# Nanobody substitutions against an ACT domain-containing protein from a Micrarchaeota archaeon

Target sequence: MDKVRKEKELVVVSENKVGVLHEISYRLSKAGINIDSIFAYVSDWEAVFRLVTTDHDTARRELIKIPYIKSIDSKEIVVIRMEDKPGSLANLMERLRRLNVDIETTYIIYRDGKYTDVALQPSEISADALLNLLKNNLK

Starting nanobody, numbered sequentially along the chain: EVQLVESGGGLVQAGGSLRLSCAASGSNISLGKVGWYRQAPGKQRVVVASIYEEDITGYSNSVKGRFTISRDNAKNTVYLQMNSLKPEDTAVYYCWLFQRSSGEYWGQGTQVTVSS

Here is the predicted structure of the unmutated complex.
Amino acid sequence: MDKVRKEKELVVVSENKVGVLHEISYRLSKAGINIDSIFAYVSDWEAVFRLVTTDHDTARRELIKIPYIKSIDSKEIVVIRMEDKPGSLANLMERLRRLNVDIETTYIIYRDGKYTDVALQPSEISADALLNLLKNNLK
Amino acid sequence: EVQLVESGGGLVQAGGSLRLSCAASGSNISLGKVGWYRQAPGKQRVVVASIYEEDITGYSNSVKGRFTISRDNAKNTVYLQMNSLKPEDTAVYYCWLFQRSSGEYWGQGTQVTVSS
């Protein structure tokens, strides 16, 4: 298992209306696509959904068919697997601080009591640059 | 400056057909999502149909099977073919363009009136 990898995130911008998340989940279910992680918020009267799914390209094609979805972007993020223990996230953040890496967005994608997968979106460097920094500085 | 200009609206009897056109300038419609909204008297503006990339289309349930969205990228123009029109389709129809880098744009609207 690669400890550090790139993943693709869908950024879905929609009209802010009742039932958007239900329609998204229904369409992905009909396409046989699982949602590994979802984060949703409202910005400037729009609903925004950030999704990591089991089939990125198919999910993008299915969701853009929803007429009130305005856009879908694909964004690269870095995912790091670490032990699911108290202090693991703090240790990761200390490494990023020492490397002078600022993180714009972070969230947990998966945890199972043994491992935690954490998504990282850097603010000033590319996902490729962050991936390389983490790979070159693994311990 | 992005401009969207609709044409093709008018008065038609129920069961008839109309074709709406939206000519875009200042932006390439092939690079974003384009579509049609409508606003009936006293109602909110709602999406009717959309097209993304070459041929990924979406329709509201109220028009599915009766309306067809298409586009001609060489003319930078999007179309809405409206068949089997009902009085409930009476509305001002607006062309809409969304581009990630600059947001959304609207046309001035074209009136469609379907008489019984």

All structures and binding effects described here are computed predictions, not experimental measurements.

## CDR2 and CDR3 contacts with the target helix and strand

Trial 1 made the substitution Y52F in CDR2, where the tyrosine packed against I64 on a target helix. Predicted binding was essentially unchanged, and the starting design remained the baseline. F52 kept the I64 contact, and binder K33 gained one with target K70. The hydroxyl appeared dispensable.

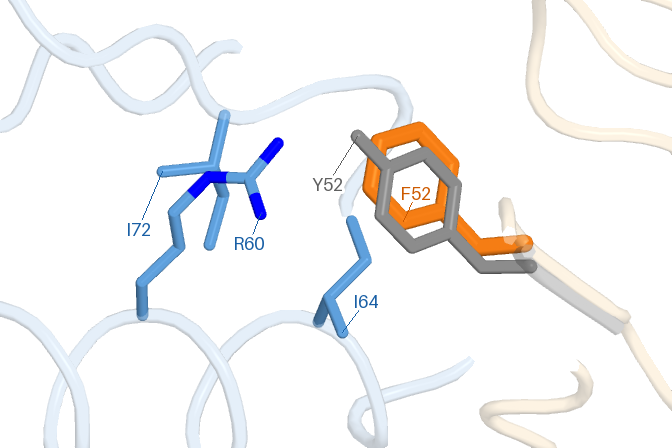
Y52F near target R60, I64 and I72, with the old side chain in gray, the new one in orange and target residues in blue. Dashes in these pictures mark polar contacts in a single prediction; the text follows the consensus of the predictions, so the two can differ.

Trial 2 replaced the same ring, which lay against target I64, by Y52P. The calculation disfavored it, and no reliable binding mode emerged. Proline restricts the backbone and lacks an amide hydrogen, so it may have distorted CDR2.

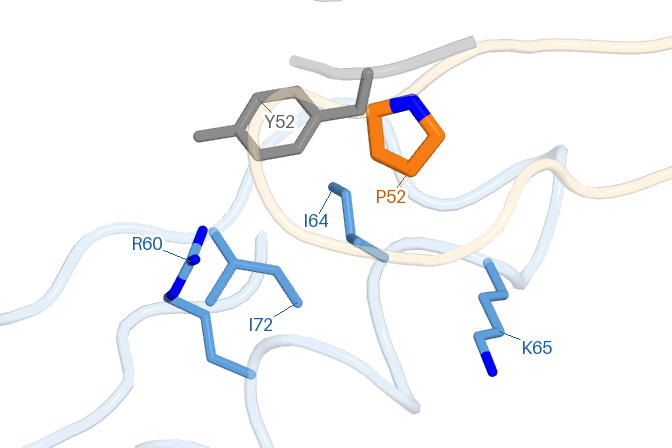
Y52P overlaid on the baseline pose, with target R60, I64, K65 and I72.

Trial 3 combined E53L in CDR2 with F98W and R100K in CDR3. E53 and R100 formed salt bridges with target R60 and D73, respectively, while F98 rested on target K70 and S71. The set was predicted to impair binding, and the complex could not be modelled with confidence. The lost acid, larger ring or shorter base could each have contributed.

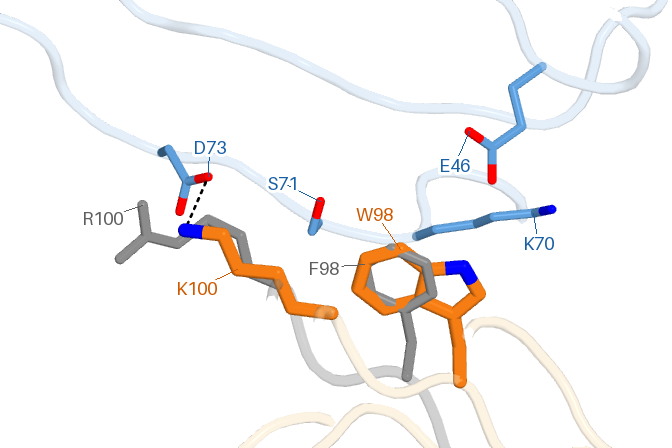
F98W and R100K with target E46, K70, S71 and D73.

Trial 4 introduced I56V and Y59L in CDR2 and E104Y in CDR3. I56 lay against target I64 and K65, Y59 grazed target P67, and E104 formed a salt bridge with target K70. This variant was disfavored by the calculation, and its placement was uncertain. Loss of the charge pair or reduced packing was a plausible cause, but the effects were not separable.

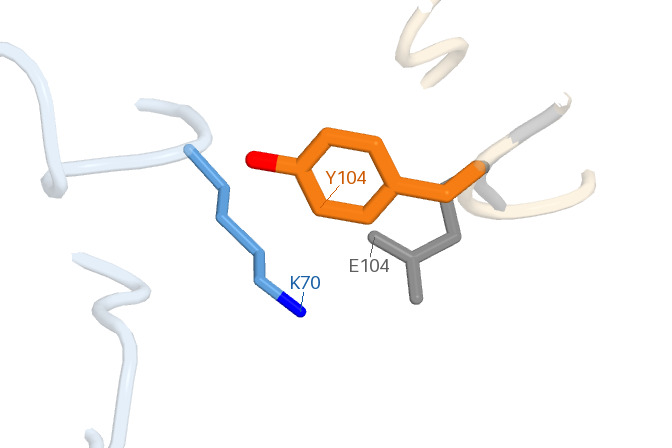
E104Y overlaid on the baseline pose, with target K70.

## CDR1 and CDR2 around the target helix and adjoining loop

Trial 5 tested S50M at a CDR2 serine that only brushed P67 in the target loop. It was predicted to impair binding and gave no dependable pose. There may have been too little room for methionine beside the proline.

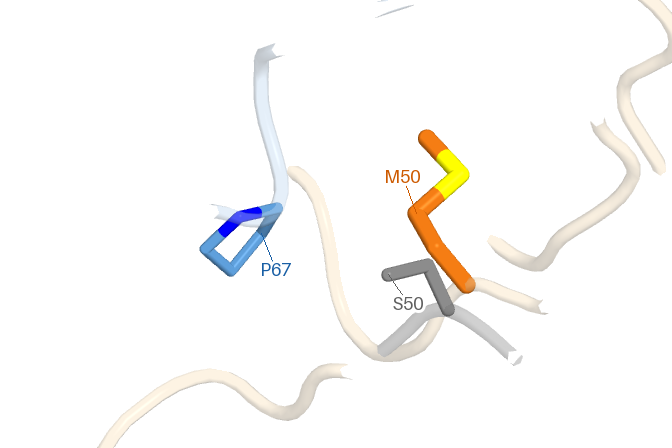
S50M with target P67.

Trial 6 made K33V in CDR1. The lysine hydrogen-bonded to the backbone of target I64, I66 and I69 and packed against I64. The calculation disfavored valine, leaving the binding mode unresolved. A lysine amine can donate to several carbonyls where a helix ends, and a short nonpolar side chain presumably lost this anchor.

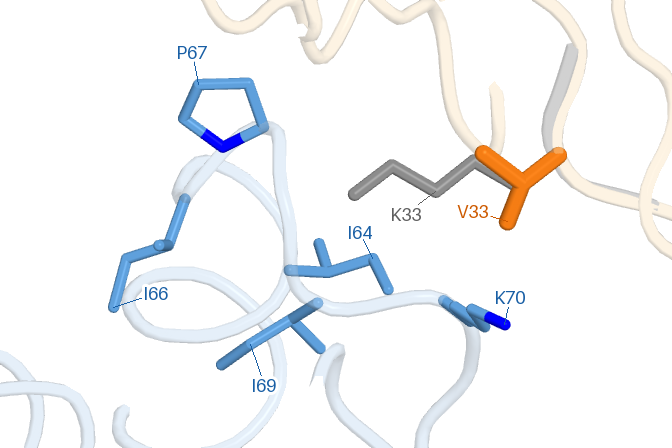
K33V overlaid on the baseline pose, with target I64, I66, P67, I69 and K70.

In trial 7, G58A added a methyl group at a CDR2 glycine in slight contact with target K65 and P67. The substitution was predicted to impair binding, and no convincing complex was obtained. Even a methyl may have obstructed the close approach of the target loop.

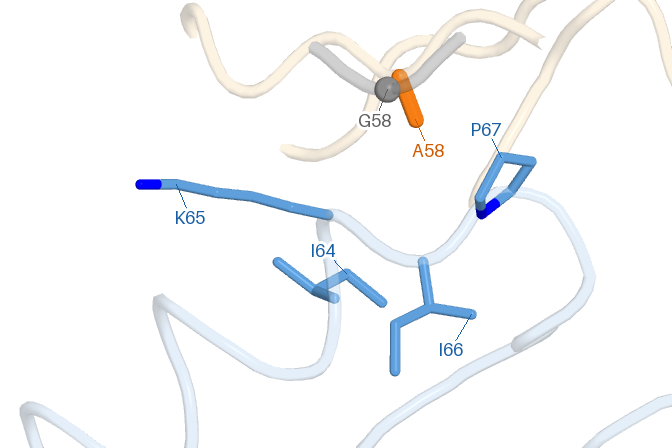
G58A with target I64, K65, I66 and P67.

Trial 8 placed a small polar residue at the same glycine beside target K65 and P67, through G58S. The calculation disfavored serine, again without a well-defined pose. Together with alanine, this suggested a need for glycine's small size or backbone freedom.

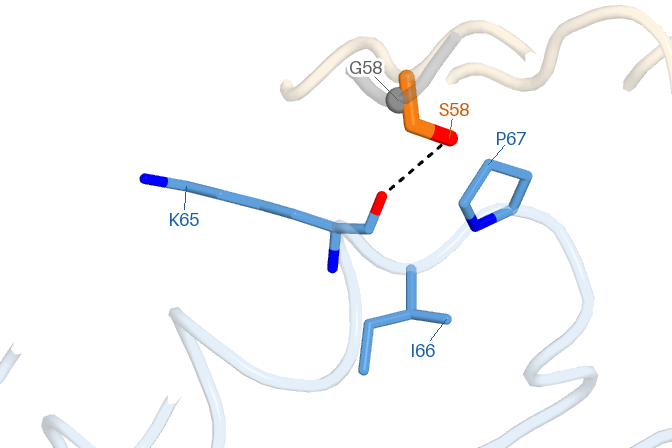
G58S with target K65, I66 and P67.

In trial 9, Y52L exchanged the ring on target I64 for an aliphatic side chain. Leucine was predicted to impair binding, and its contacts could not be reliably assigned. Hydrophobicity alone evidently did not suffice here.

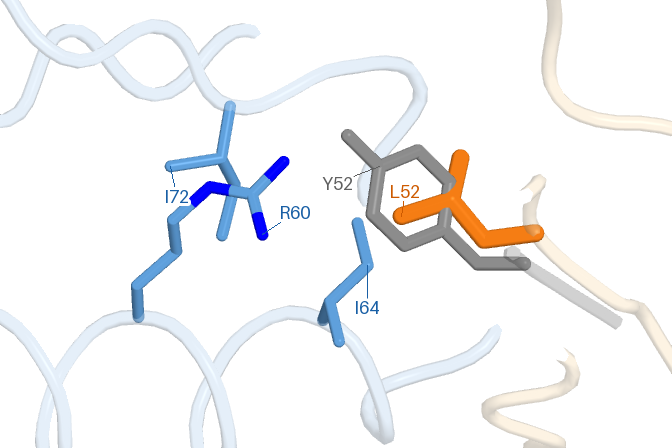
Y52L with target R60, I64 and I72.

Trial 10 examined Y59M, at the tyrosine that lightly touched target P67. It was disfavored by the calculation and yielded no trustworthy pose. So marginal a contact did not explain the result, although the ring may have supported the nanobody's own structure.

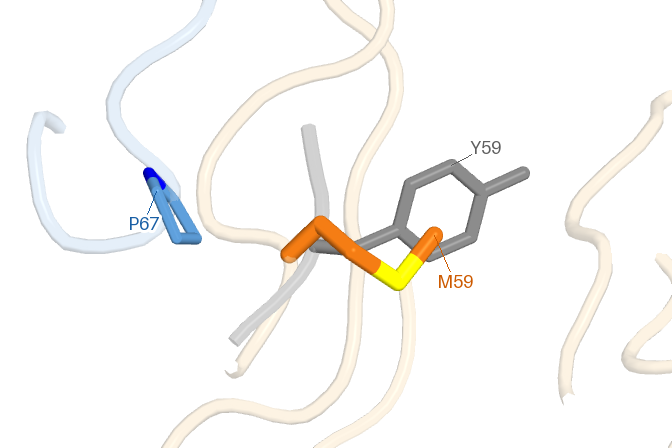
Y59M overlaid on the baseline pose, with target P67.

## CDR3 at the target strand and CDR2 at the helix

Trial 11 made E104M, removing the acid that paired with target K70. The substitution was predicted to impair binding, and the docking became uncertain. Methionine has similar reach but no charge, which pointed to the value of the salt bridge.

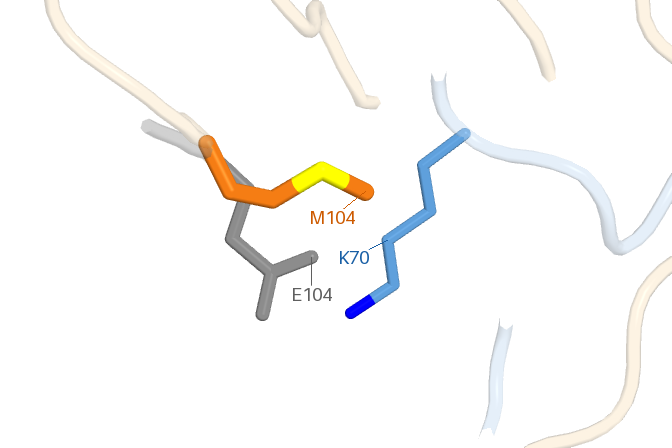
E104M with target K70.

Trial 12 combined Y52K, G58Y and Y59M. The original residues packed on target I64, skimmed target K65 and P67, and grazed P67, respectively. The calculation disfavored the combination and produced no credible arrangement. Y59M had already been disfavored alone, while bulk at binder position 58 and a positive charge near target R60 may have added to the penalty.

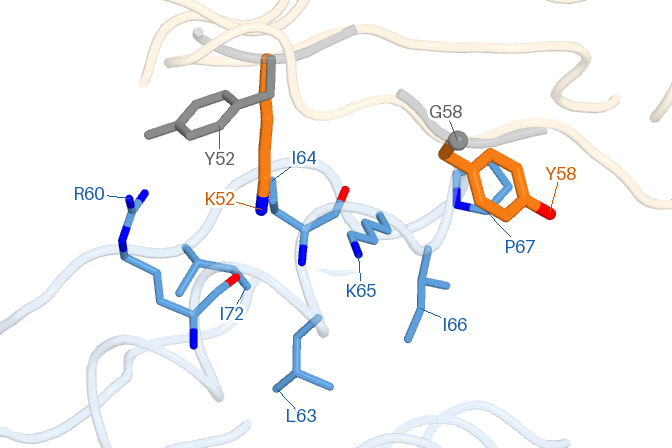
Y52K and G58Y overlaid on the baseline pose, with target R60, L63, I64, K65, I66, P67 and I72.

Trial 13 joined Y52F with G103A and E104S in CDR3. Y52 contacted target I64, G103 had no consistent partner, and E104 paired with target K70. Together they were predicted to impair binding, with no reliable pose. Because Y52F alone had been neutral, the CDR3 changes were the likelier cause, perhaps through the missing salt bridge.

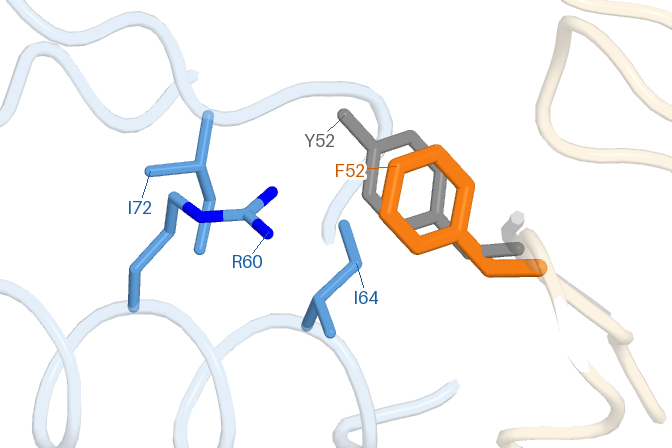
Y52F with target R60, I64 and I72.

In trial 14, E104D shortened the acid bridging to target K70 by one methylene. This was predicted to improve binding, and the variant became the baseline. D104 retained the salt bridge despite lying near the like-charged target E46, and binder K33 gained packing against target K70. The shorter side chain may have held the charge pair with less flexibility, although the contacts did not establish this.

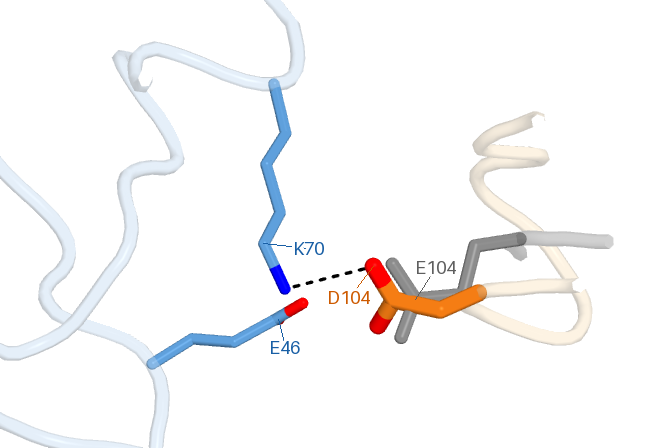
E104D with target E46 and K70.

Trial 15 reversed the charge through D104R, at the aspartate paired with target K70 and close to target E46. The calculation strongly disfavored it, and no binding mode could be assigned with confidence. Arginine probably replaced attraction to K70 with repulsion, which any pairing with E46 did not offset.

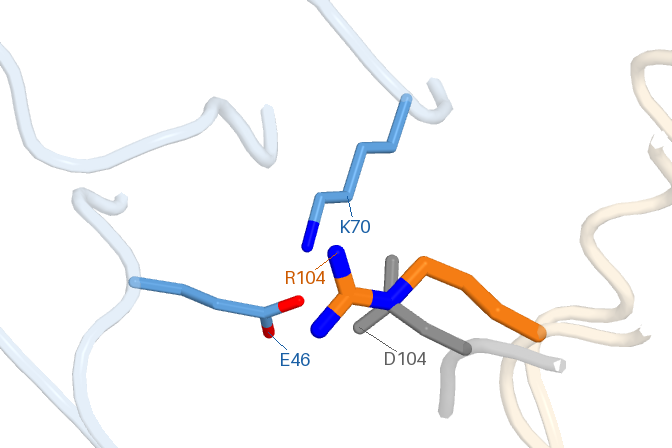
D104R with target E46 and K70.

Trial 16 introduced I29L and V34T in CDR1 and F98Y in CDR3. Neither I29 nor V34 contacted the target consistently, whereas F98 packed against target E46, K70 and S71 in the baseline. The calculation favored the set, and all three substitutions were carried forward. Y98 preserved that packing and added a hydrogen bond to target E46, while L29 and T34 still lacked stable target contacts. The new hydroxyl offered the most direct explanation, but it was not tested alone.

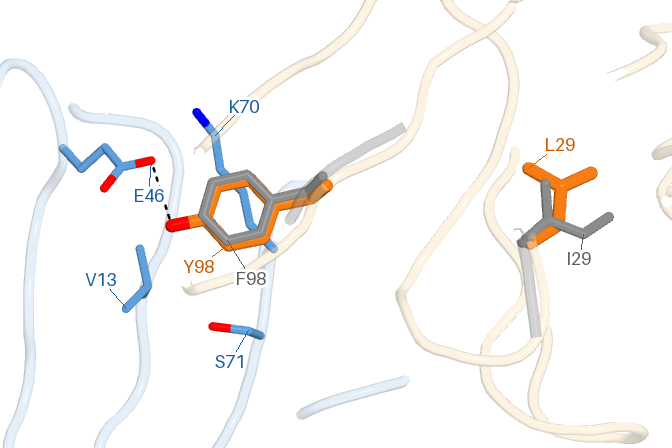
F98Y and I29L with target V13, E46, K70 and S71.

In trial 17, D104Q put a neutral amide in place of the acid lying near target E46 and bridging to target K70. It was predicted to impair binding, so D104 was retained. Q104 hydrogen-bonded to K70 and removed the like-charge pairing with E46. That relief apparently counted for less than the lost salt bridge.

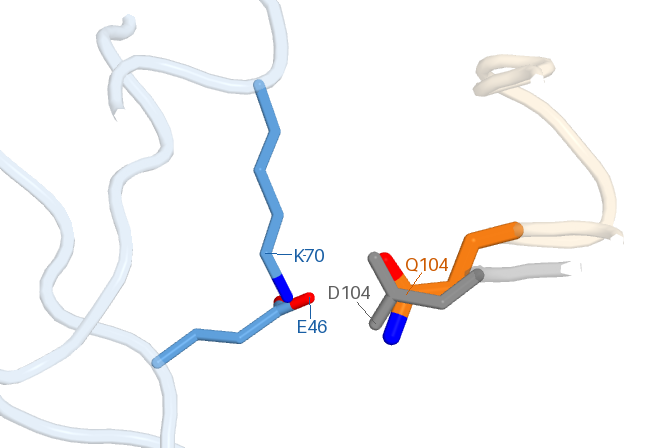
D104Q with target E46 and K70.

Trial 18 made Y52D. In the current baseline, the tyrosine hydrogen-bonded to target R60 and packed against target I64. Aspartate was favored by the calculation and was kept. D52 formed a salt bridge with R60 while still contacting I64. Binder E54 also gained a salt bridge with R60, and binder R100 gained packing on target S71 and a hydrogen bond to the target I72 backbone. Charge complementarity probably compensated for the missing ring, as proline and leucine could not.

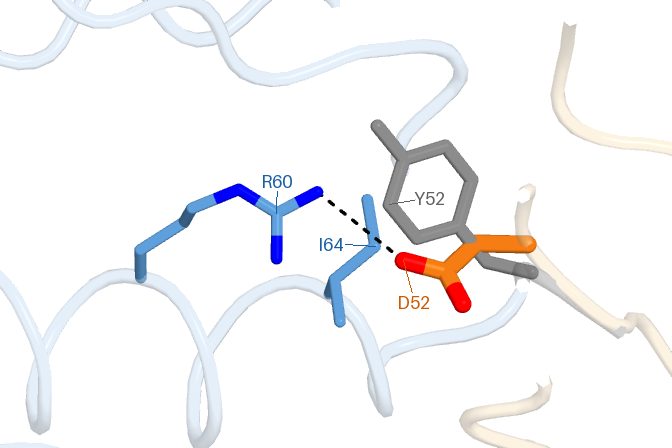
Y52D with target R60 and I64.

## The complete interface

The best design carried I29L, V34T, Y52D, F98Y and E104D. It was strongly favored over the starting nanobody by the calculation, although its modelled interface was only moderately confident.

Final sequence: EVQLVESGGGLVQAGGSLRLSCAASGSNLSLGKTGWYRQAPGKQRVVVASIDEEDITGYSNSVKGRFTISRDNAKNTVYLQMNSLKPEDTAVYYCWLYQRSSGDYWGQGTQVTVSS

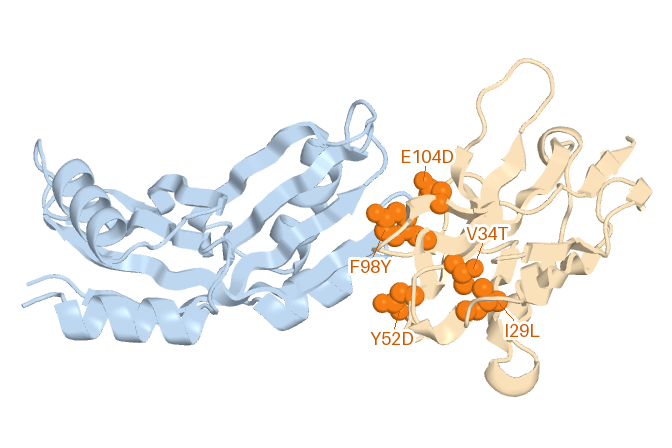
The final complex, with the target in pale blue, the binder in pale orange and side chains that differ from the start as orange spheres.

The predictions favored a binder that matched the target's charges around a compact packing surface. At the helix, this meant acids at binder positions 52 and 54 facing target R60, with I56 against target R61, I64 and K65. Binder K33 supplied the amine that engaged the target backbone at I64, I66 and I69. Beside the target loop, the calculation preferred a small S50, glycine at position 58 and tyrosine at 59. Framework V47 covered target P67 and Y68, and framework Y37 hydrogen-bonded to target E15, though neither was varied.

Along the strand, the predictions favored an acid at binder position 104 for target K70, with aspartate ahead of glutamate. Binder W96 and Y98 packed against that lysine, the tyrosine also hydrogen-bonded to target E46, and binder R100 paired with target D73. The changes to avoid, according to the calculation, were neutral or especially positive residues at 104, valine at 33, proline or leucine at 52, methionine at 50 or 59, and even small side chains at 58.